# Side-chain preferences at a minibinder interface with RsfS

The target is the bacterial ribosomal silencing factor RsfS: MTKPKKTSAKAVAAAKTAKLTRRLLPPALKAAIEASLNKKAEDVVVLDLRAAVTFTEFFLIMTGLNVRQTGALAEAIEHDLKAMNLRPIGMEGAARGEWILMDYGWFIVHIFSPASRDYYALERLWSDAPSLMV

The starting design is a helical minibinder of 73 residues: MKLEELKEKYEKEIEERVKEEGGNPLYEILKMFLNLFFKRGEKPGSPLSEEEIKEYLELFESLIELYKKMKSQ

In silico complex, binder last:
Amino acid sequence: MTKPKKTSAKAVAAAKTAKLTRRLLPPALKAAIEASLNKKAEDVVVLDLRAAVTFTEFFLIMTGLNVRQTGALAEAIEHDLKAMNLRPIGMEGAARGEWILMDYGWFIVHIFSPASRDYYALERLWSDAPSLMV
Amino acid sequence: MKLEELKEKYEKEIEERVKEEGGNPLYEILKMFLNLFFKRGEKPGSPLSEEEIKEYLELFESLIELYKKMKSQ
């Protein structure tokens, strides 16, 4: 058996880089986005890292206006994903609230205050990755 | 070697590199990702397997390469 899908995978990848849409995202990621928007997250972005790294597939990045809202965003996402039997493998930064990271394995949620989003500029590390502005 | 001891080793290595270059937000990024990566591999009281050690070394090296790429821009 040769590798007949090698060419097909390239064709599919090329078509995929032309379009990254919210409707086609996996259900858990869509649920996290909905929870974020319901809690008034700003500048919600999905990065597709599948071609760039091996430790995850997507980043979901957003801004909360202050540390109270960043905490509320994390709680809302955790609550809604728990209803889907999904729990984070780990969380960082919740106590300070300036940068909260929620690790779900195949995707990682990043919640920043406005100043922290500018300071860390996390998106620049993967500026070539396909992205979706939600 | 326990996962916590391995994590401490890599955190110290990153801190040494940052001290040579001064304060840098990329150090905090590297440290957060290393902490999360080691939480992913956490096993209560068990030694790490050779395969797990290699996997974490590869993740650490990829984080260092990202740091170098950011710095060269």
């Amino acid at each position: 058996m040769t590798k007949p899908k090698k060419t097909s995978a390239k064709a599919v990848a090329a078509a995929k880089t032309a379009k990254l849409t919210r409707r086609l995202l996996p259900p858990a990621l869509k649920a996290a986005i909905e929870a974020s928007l319901n809690k008034k997250a700003e500048d919600v972005v999905v990065l597709d890292l599948r071609a760039a790294v091996t430790f995850t597939e997507f980043f979901l990045i957003m801004t909360g206006l202050n540390v109270r809202q960043t905490g509320a965003l994390a709680e809302a996402i955790e609550h809604d994903l728990k209803a889907m039997n999904l729990r984070p493998i780990g969380m960082e930064g919740a106590a300070r609230g300036e940068w909260i990271l929620m690790d779900y394995g195949w995707f990682i949620v990043h919640i920043f205050s406005p100043a922290s989003r500018d300071y860390y500029a996390l998106e620049r590390l993967w500026s070539d990755a396909p992205s979706l502005m939600v | 070697m326990k996962l916590e001891e391995l994590k401490e080793k890599y955190e110290k290595e990153i801190e040494e590199r940052v001290k040579e270059e001064g304060g840098n937000p990329l150090y905090e990024i590297l440290k957060m990702f290393l902490n999360l990566f080691f939480k992913r591999g956490e096993k209560p009281g068990s030694p790490l397997s050779e395969e797990e050690i290699k996997e974490y070394l590869e993740l650490f090296e990829s984080l260092i390469e990202l740091y170098k790429k950011m710095k060269s821009q």

The site on RsfS spans strands bearing the hydrophobic Phe59, Trp99 and Leu101 and the acidic Glu92 and Asp103. It also takes in the loop around Phe55 and a mostly helical stretch from Tyr119 to Trp126. The binder meets this surface with helices 2 and 3.

All structures here are predicted, and the binding outcomes are computed from them, not measured. Each mutant is made from, and compared with, the baseline, meaning the best design up to that point.

## Helix 2 across the target's strands

The first mutant changes proline 25 to tyrosine and lysine 39 to leucine. Pro25 rests against target Tyr119 and Tyr120, while Lys39 forms a salt bridge with target Glu92 and a hydrogen bond to the Met91 backbone. The predicted binding outlook is strongly negative. No reliable pose emerges. Leucine cannot make lysine's polar bonds, but either mutation could be responsible.

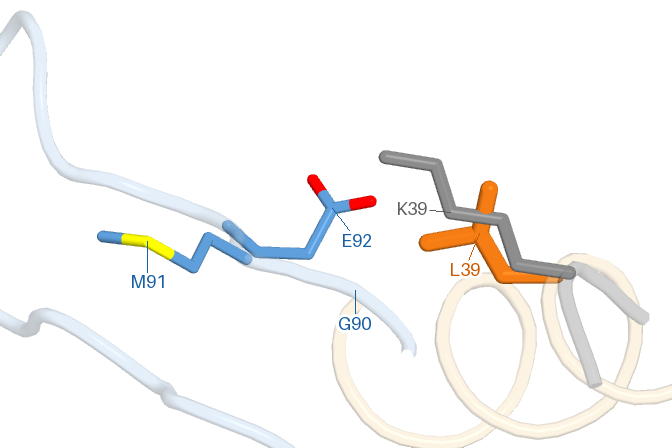
Lysine 39 to leucine near target Met91 and Glu92, with the old side chain gray, the new one orange and target residues blue. Only one of the repeated predictions is pictured each time, with dashes for its possible hydrogen bonds; the text counts only contacts that most of the models share.

Phenylalanine 33 to tyrosine is paired with leucine 36 to phenylalanine. Phe33 contacts target Phe55, Phe59 and Trp126, and Leu36 contacts target Leu101 and Asp103. This mutant is predicted to stick less well than the baseline. Tyr33 hydrogen-bonds to target His110 but leaves Phe55 and Trp126, while Phe36 adds target Ile108. The larger side chains may fit this surface poorly.

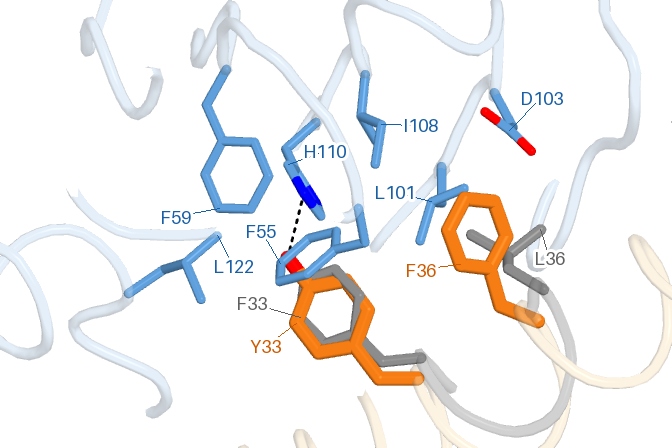
Phenylalanine 33 to tyrosine and leucine 36 to phenylalanine among target Phe55, Phe59, Leu101, Ile108 and His110.

## Helix 3 near Leu125 and Trp126 of the target

Leucine 66 to serine shortens a side chain that lies against target Trp126. Computed affinity shows no real departure from the baseline, which is retained. Ser66 only grazes target Leu125, suggesting that the leucine's packing contributes little.

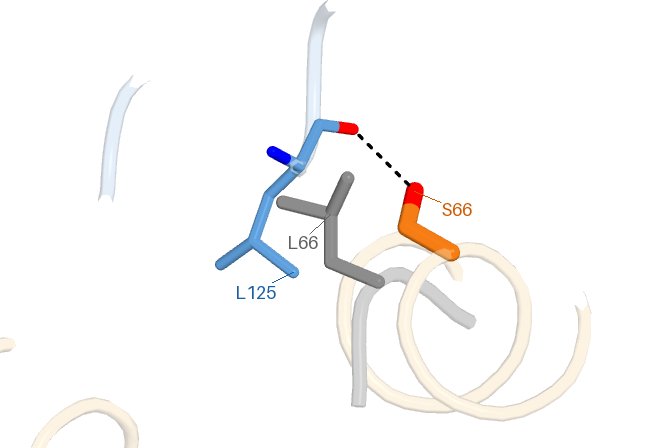
Leucine 66 to serine beside target Leu125, with the old binder superimposed on the new pose.

Leucine 66 to lysine replaces the same Trp126 contact with a long, charged side chain. In the prediction this helps binding, and the mutant becomes the baseline. Lys66 lies against target Leu125 and Trp126 and hydrogen-bonds to the Leu125 backbone, while binder Leu36 gains target Ile108. Lysine probably offers both packing and a polar bond beyond serine's reach.

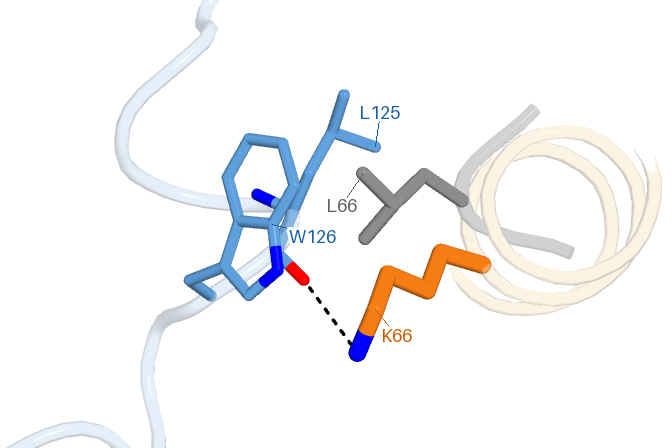
Leucine 66 to lysine beside target Leu125 and Trp126, with the old binder superimposed on the new pose.

## The central strands and their flanks

Leucine 36 to valine comes with phenylalanine 60 to methionine. Leu36 now touches target Leu101, Asp103 and Ile108, whereas Phe60 has no lasting target contact. The modelled outlook is positive, and both mutations are carried forward. Val36 keeps only Leu101, Met60 stays off the target, and binder Leu63 gains target Leu125. The helices may settle more comfortably, though neither mutation can be credited alone.

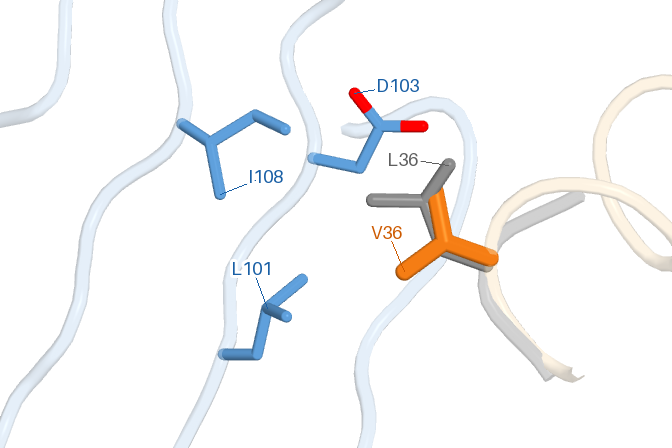
Leucine 36 to valine facing target Leu101, Asp103 and Ile108.

Phenylalanine 37 to leucine and glutamate 55 to tyrosine alter, respectively, a contact with target Phe55 and a hydrogen bond to target Thr54. The mutant is expected to hold the target less well than the baseline. Leu37 still meets Phe55, but binder Tyr55 merely brushes target Val53, and binder Met70 loses target Leu125. The missing bond or the smaller side chain at 37 could account for the decline.

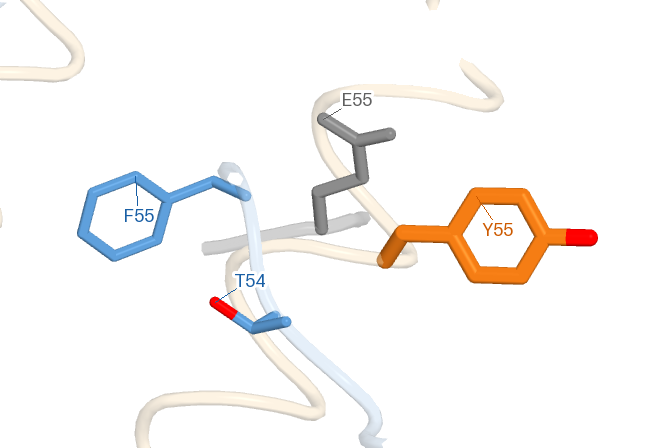
Binder glutamate 55 to tyrosine beside target Thr54 and Phe55.

Proline 25 to alanine changes a residue that now leans on target Tyr119. Predicted affinity falls far below the baseline. The binder adopts a different pose, with Ala25 only skimming target Glu92. Proline's rigid ring plausibly shapes this end of helix 2 for docking, which would also fit the earlier result with tyrosine.

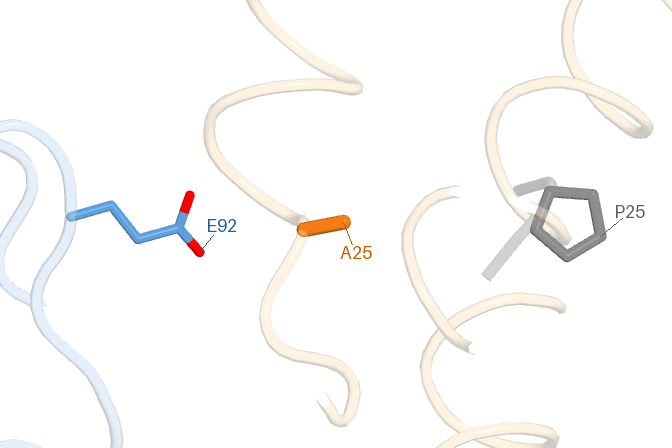
Proline 25 to alanine near target Glu92, with the old binder superimposed on the new pose.

Glycine 23 to lysine, in a loop without stable target contact, accompanies leucine 63 to phenylalanine, at a contact with target Leu125 and Trp126. Together they hurt computed binding. Phe63 keeps the same partners and Lys23 finds none. Binder Glu28 gains a hydrogen bond to target Tyr119, while binder Glu55 loses its bond to target Thr54. These exchanges do not clearly explain the decline.

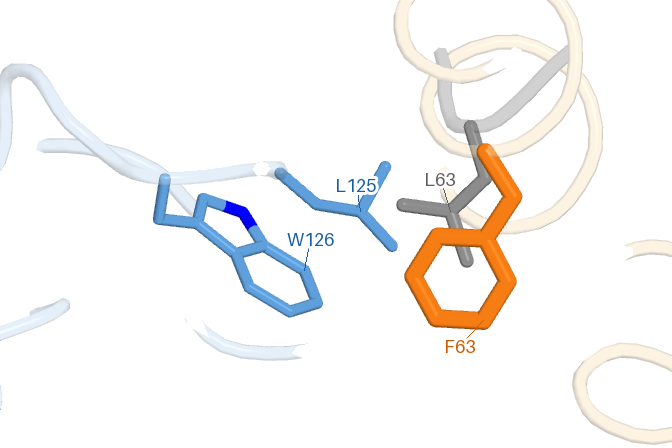
Leucine 63 to phenylalanine against target Leu125 and Trp126.

## Around Trp99 and the Phe55 loop of the target

Methionine 32 to lysine puts a charge where the binder meets target Glu92, Trp99 and Leu101. The predicted outlook is neutral, so the baseline stands. Lys32 keeps these partners and hydrogen-bonds to the Trp99 backbone. Losses elsewhere may offset this: binder Glu55 leaves target Thr54, and binder Lys39 loses its packing against Glu92.

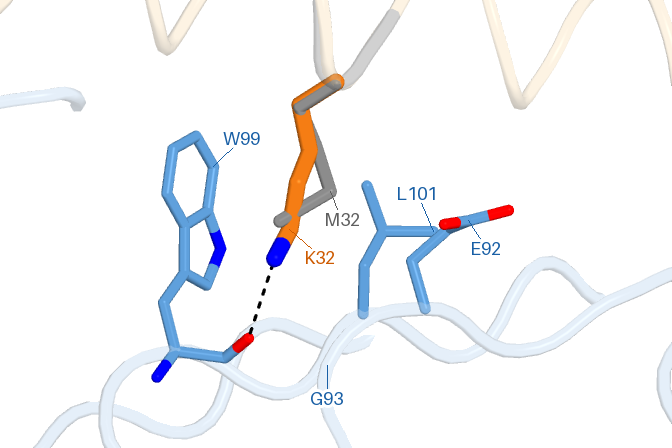
Methionine 32 to lysine among target Glu92, Trp99 and Leu101.

Lysine 43 to arginine and glutamate 55 to glutamine affect contacts with target Ile89 and Thr54, respectively. The mutant is modelled to stick about as well as the baseline and is not adopted. Arg43 still meets Ile89, and Gln55 hydrogen-bonds to the Thr54 backbone. Hydrogen bonding may therefore matter more than charge at binder position 55.

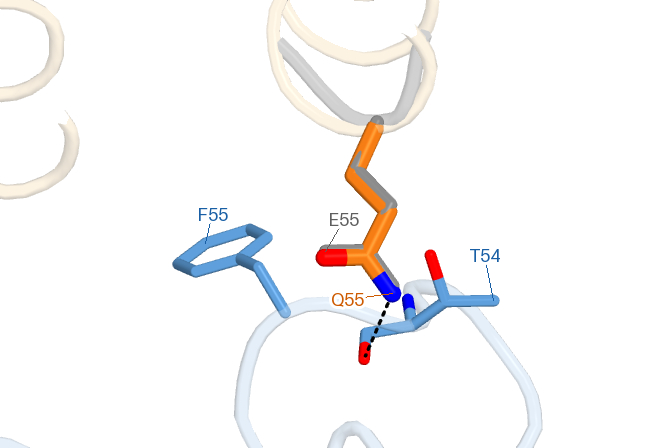
Binder glutamate 55 to glutamine beside target Thr54 and Phe55.

Methionine 32 to lysine returns with tyrosine 67 to tryptophan. Met32 contacts target Glu92, Trp99 and Leu101, while Tyr67 scarcely reaches target Leu125. Computed affinity improves on the baseline, and both mutations are kept. Lys32 again bonds to the Trp99 backbone, Trp67 lightly brushes target Tyr120 and Leu125, and binder Phe33 gains target Leu122. Since Lys32 alone is neutral, the gain appears to need Trp67, by itself or with the lysine, perhaps through an indirect adjustment of packing.

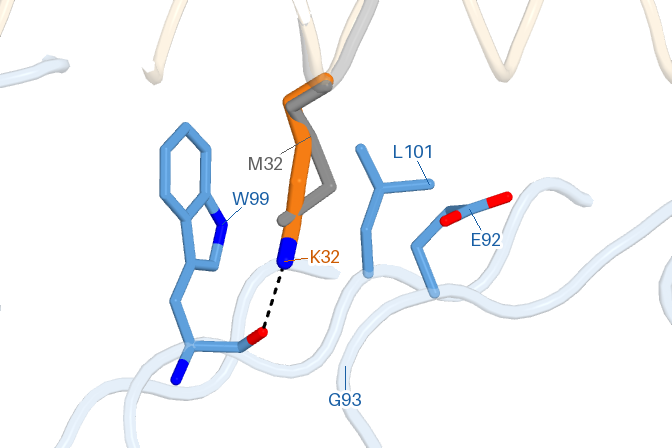
Methionine 32 to lysine in the double mutant, with target Glu92, Trp99 and Leu101.

Leucine 59 to methionine exchanges hydrophobic side chains against target Phe55. The mutation greatly hurts predicted binding. Met59 still touches Phe55, but binder Phe37 no longer does, and binder Phe33 and Asn35 lose their packing on target Leu122 and Glu92, respectively. Leucine's branched shape may support its neighbours in a way flexible methionine cannot.

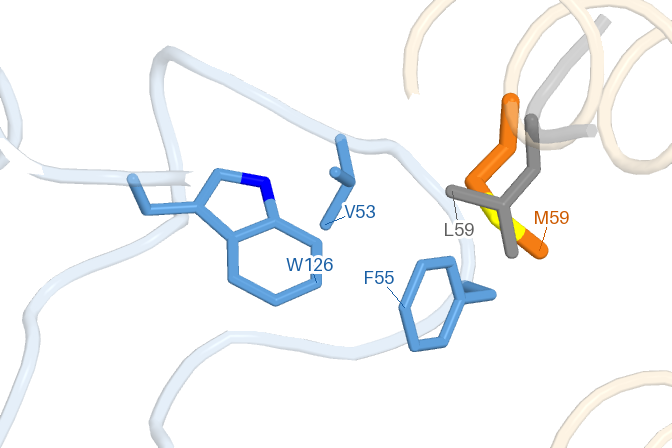
Leucine 59 to methionine near target Val53, Phe55 and Trp126.

Lysine 31 to glutamate and tyrosine 56 to tryptophan change residues with no persistent target contact. The computed outlook is strongly negative. Neither new residue engages RsfS, yet binder Arg40 loses target Ile89, and binder Glu55 loses its packing and backbone bond with target Phe55. A disturbance within the binder is possible, but its source is unresolved.

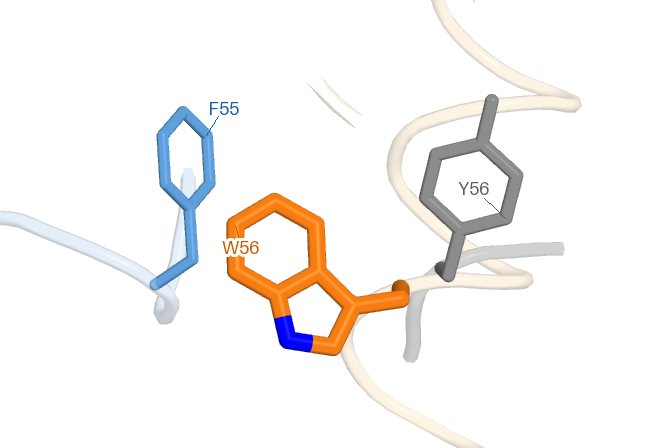
Tyrosine 56 to tryptophan near target Phe55.

## Charged positions in and around the interface

Valine 36 to alanine is combined with arginine 40 to phenylalanine. Val36 touches target Leu101. Arg40 forms a salt bridge with target Asp103, hydrogen-bonds to the Phe55 and Gly105 backbones, and lies against Ile89 and Gly105. The mutant is predicted to stick far less well than the baseline. It has no dependable pose, plausibly because phenylalanine cannot supply these polar bonds, although alanine may contribute.

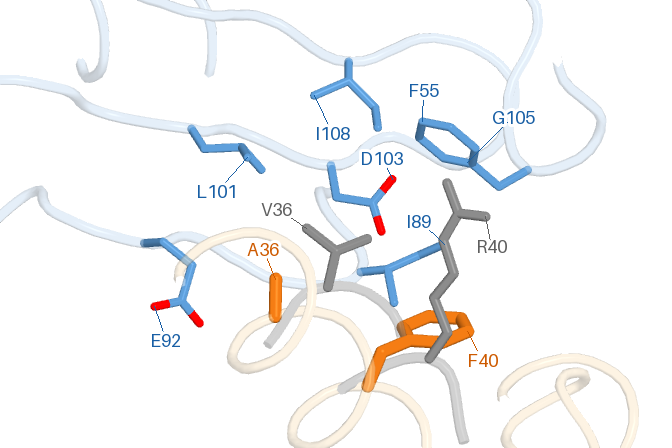
Arginine 40 to phenylalanine and valine 36 to alanine, superimposed on the earlier pose near target Phe55, Leu101, Asp103 and Gly105.

Lysine 32 to arginine comes with lysine 39 to phenylalanine. Lys32 bonds to the backbone of target Trp99, and Lys39 to target Glu92 and the Met91 backbone. Modelled affinity declines steeply from the baseline. The binder docks differently, with Arg32 disengaged and Phe39 just grazing target Tyr120. As in the first mutant, losing Lys39 is a plausible cause that is not isolated.

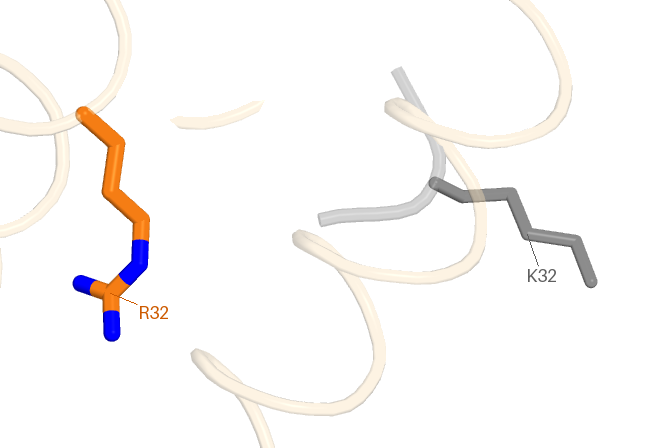
Lysine 32 to arginine, with the old binder superimposed on the new pose and no target residue close enough to draw.

Arginine 40 to isoleucine, at the bonds around target Asp103, is joined by methionine 70 to phenylalanine, at a contact with target Arg124 and Leu125. The pair severely hurts computed binding. The pose shifts: Ile40 holds no target contact, Phe70 hardly reaches Arg124, and binder Phe33 loses target Phe55, Leu122 and Trp126. Arginine's bonds may be what keeps helix 2 in position, though Phe70 could share responsibility.

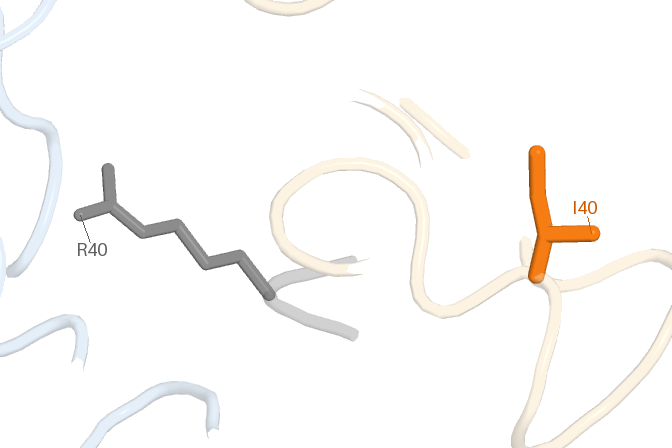
Arginine 40 to isoleucine, with the old binder superimposed on the new pose and no target residue within drawing range.

Glutamate 11 to lysine reverses a charge on helix 1, at a position without stable target contact. The predicted outlook is negative. Lys11 also stays off the target, but binder Phe33 loses target Trp126, and binder Glu55 loses its hydrogen bonds to target Thr54 and Phe55, despite gains elsewhere. The contacts do not explain how the mutation exerts this effect.

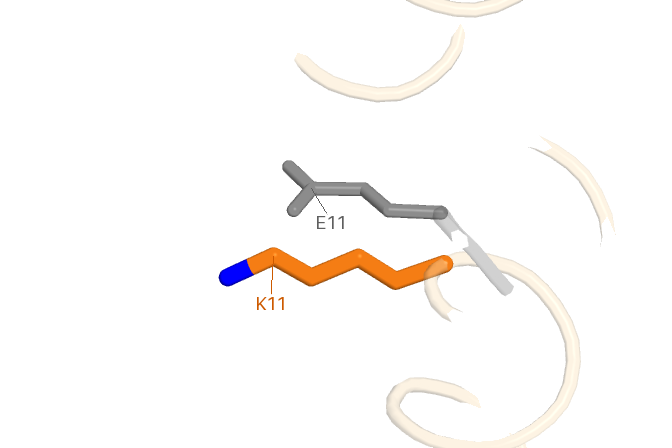
Glutamate 11 to lysine, with no target residue near enough to show.

Arginine 40 to asparagine places a short, neutral amide at the residue that bonds to target Asp103, Phe55 and Gly105. The mutant is expected to hold the target far less well than the baseline. No reliable pose is found. This single mutation suggests that polarity alone cannot replace arginine's reach and charge, consistent with both hydrophobic replacements.

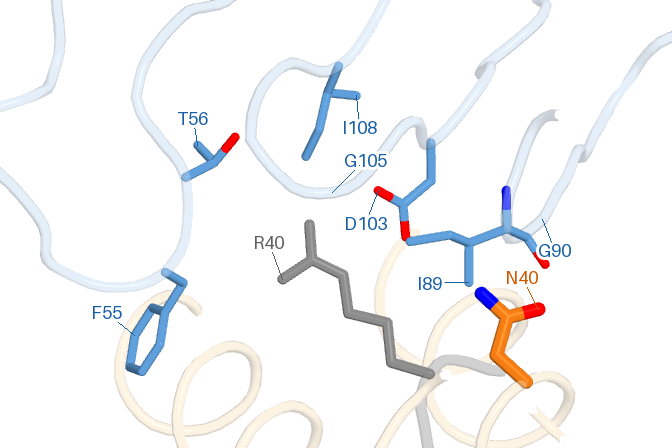
Arginine 40 to asparagine with target Phe55, Ile89, Asp103 and Gly105.

## The interface as a whole

The best design overall carries methionine 32 to lysine, leucine 36 to valine, phenylalanine 60 to methionine, leucine 66 to lysine and tyrosine 67 to tryptophan. Its interface is confidently modelled, and its predicted binding is far better than that of the starting design.

Its sequence is: MKLEELKEKYEKEIEERVKEEGGNPLYEILKKFLNVFFKRGEKPGSPLSEEEIKEYLELMESLIEKWKKMKSQ

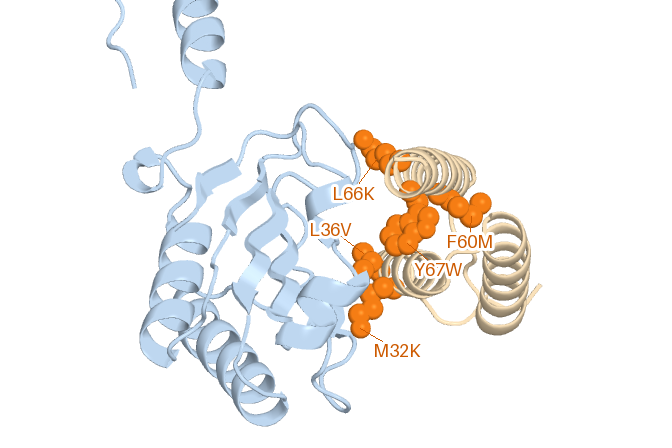
The final complex, with the target pale blue, the binder pale orange and side chains that differ from the start as orange spheres.

Against RsfS, the predictions favor a hydrophobic centre bordered by long, basic side chains that reach the target's acids and backbone. On binder helix 2, the clearest preferences are proline at 25, beside target Tyr119, and arginine at 40, linking target Asp103 with the Phe55 and Gly105 backbones. Paired mutations give less direct support to phenylalanine at 33 and 37, compact valine at 36 and lysine at 39. Binder Ile29 also lies in the hydrophobic centre, but is untested.

On helix 3, the predictions favor leucine at 59 against target Phe55, lysine at 66 reaching the backbone of target Leu125, and tryptophan at 67 in the company of binder Lys32. Glutamate or glutamine appears to suit position 55, opposite target Thr54. They disfavor short or hydrophobic replacements for Arg40 and, more tentatively, hydrophobic residues at 39 and added bulk at 33, 36 or 63. Binder positions outside the contact surface also call for care, since mutations there can weaken predicted binding without touching the target.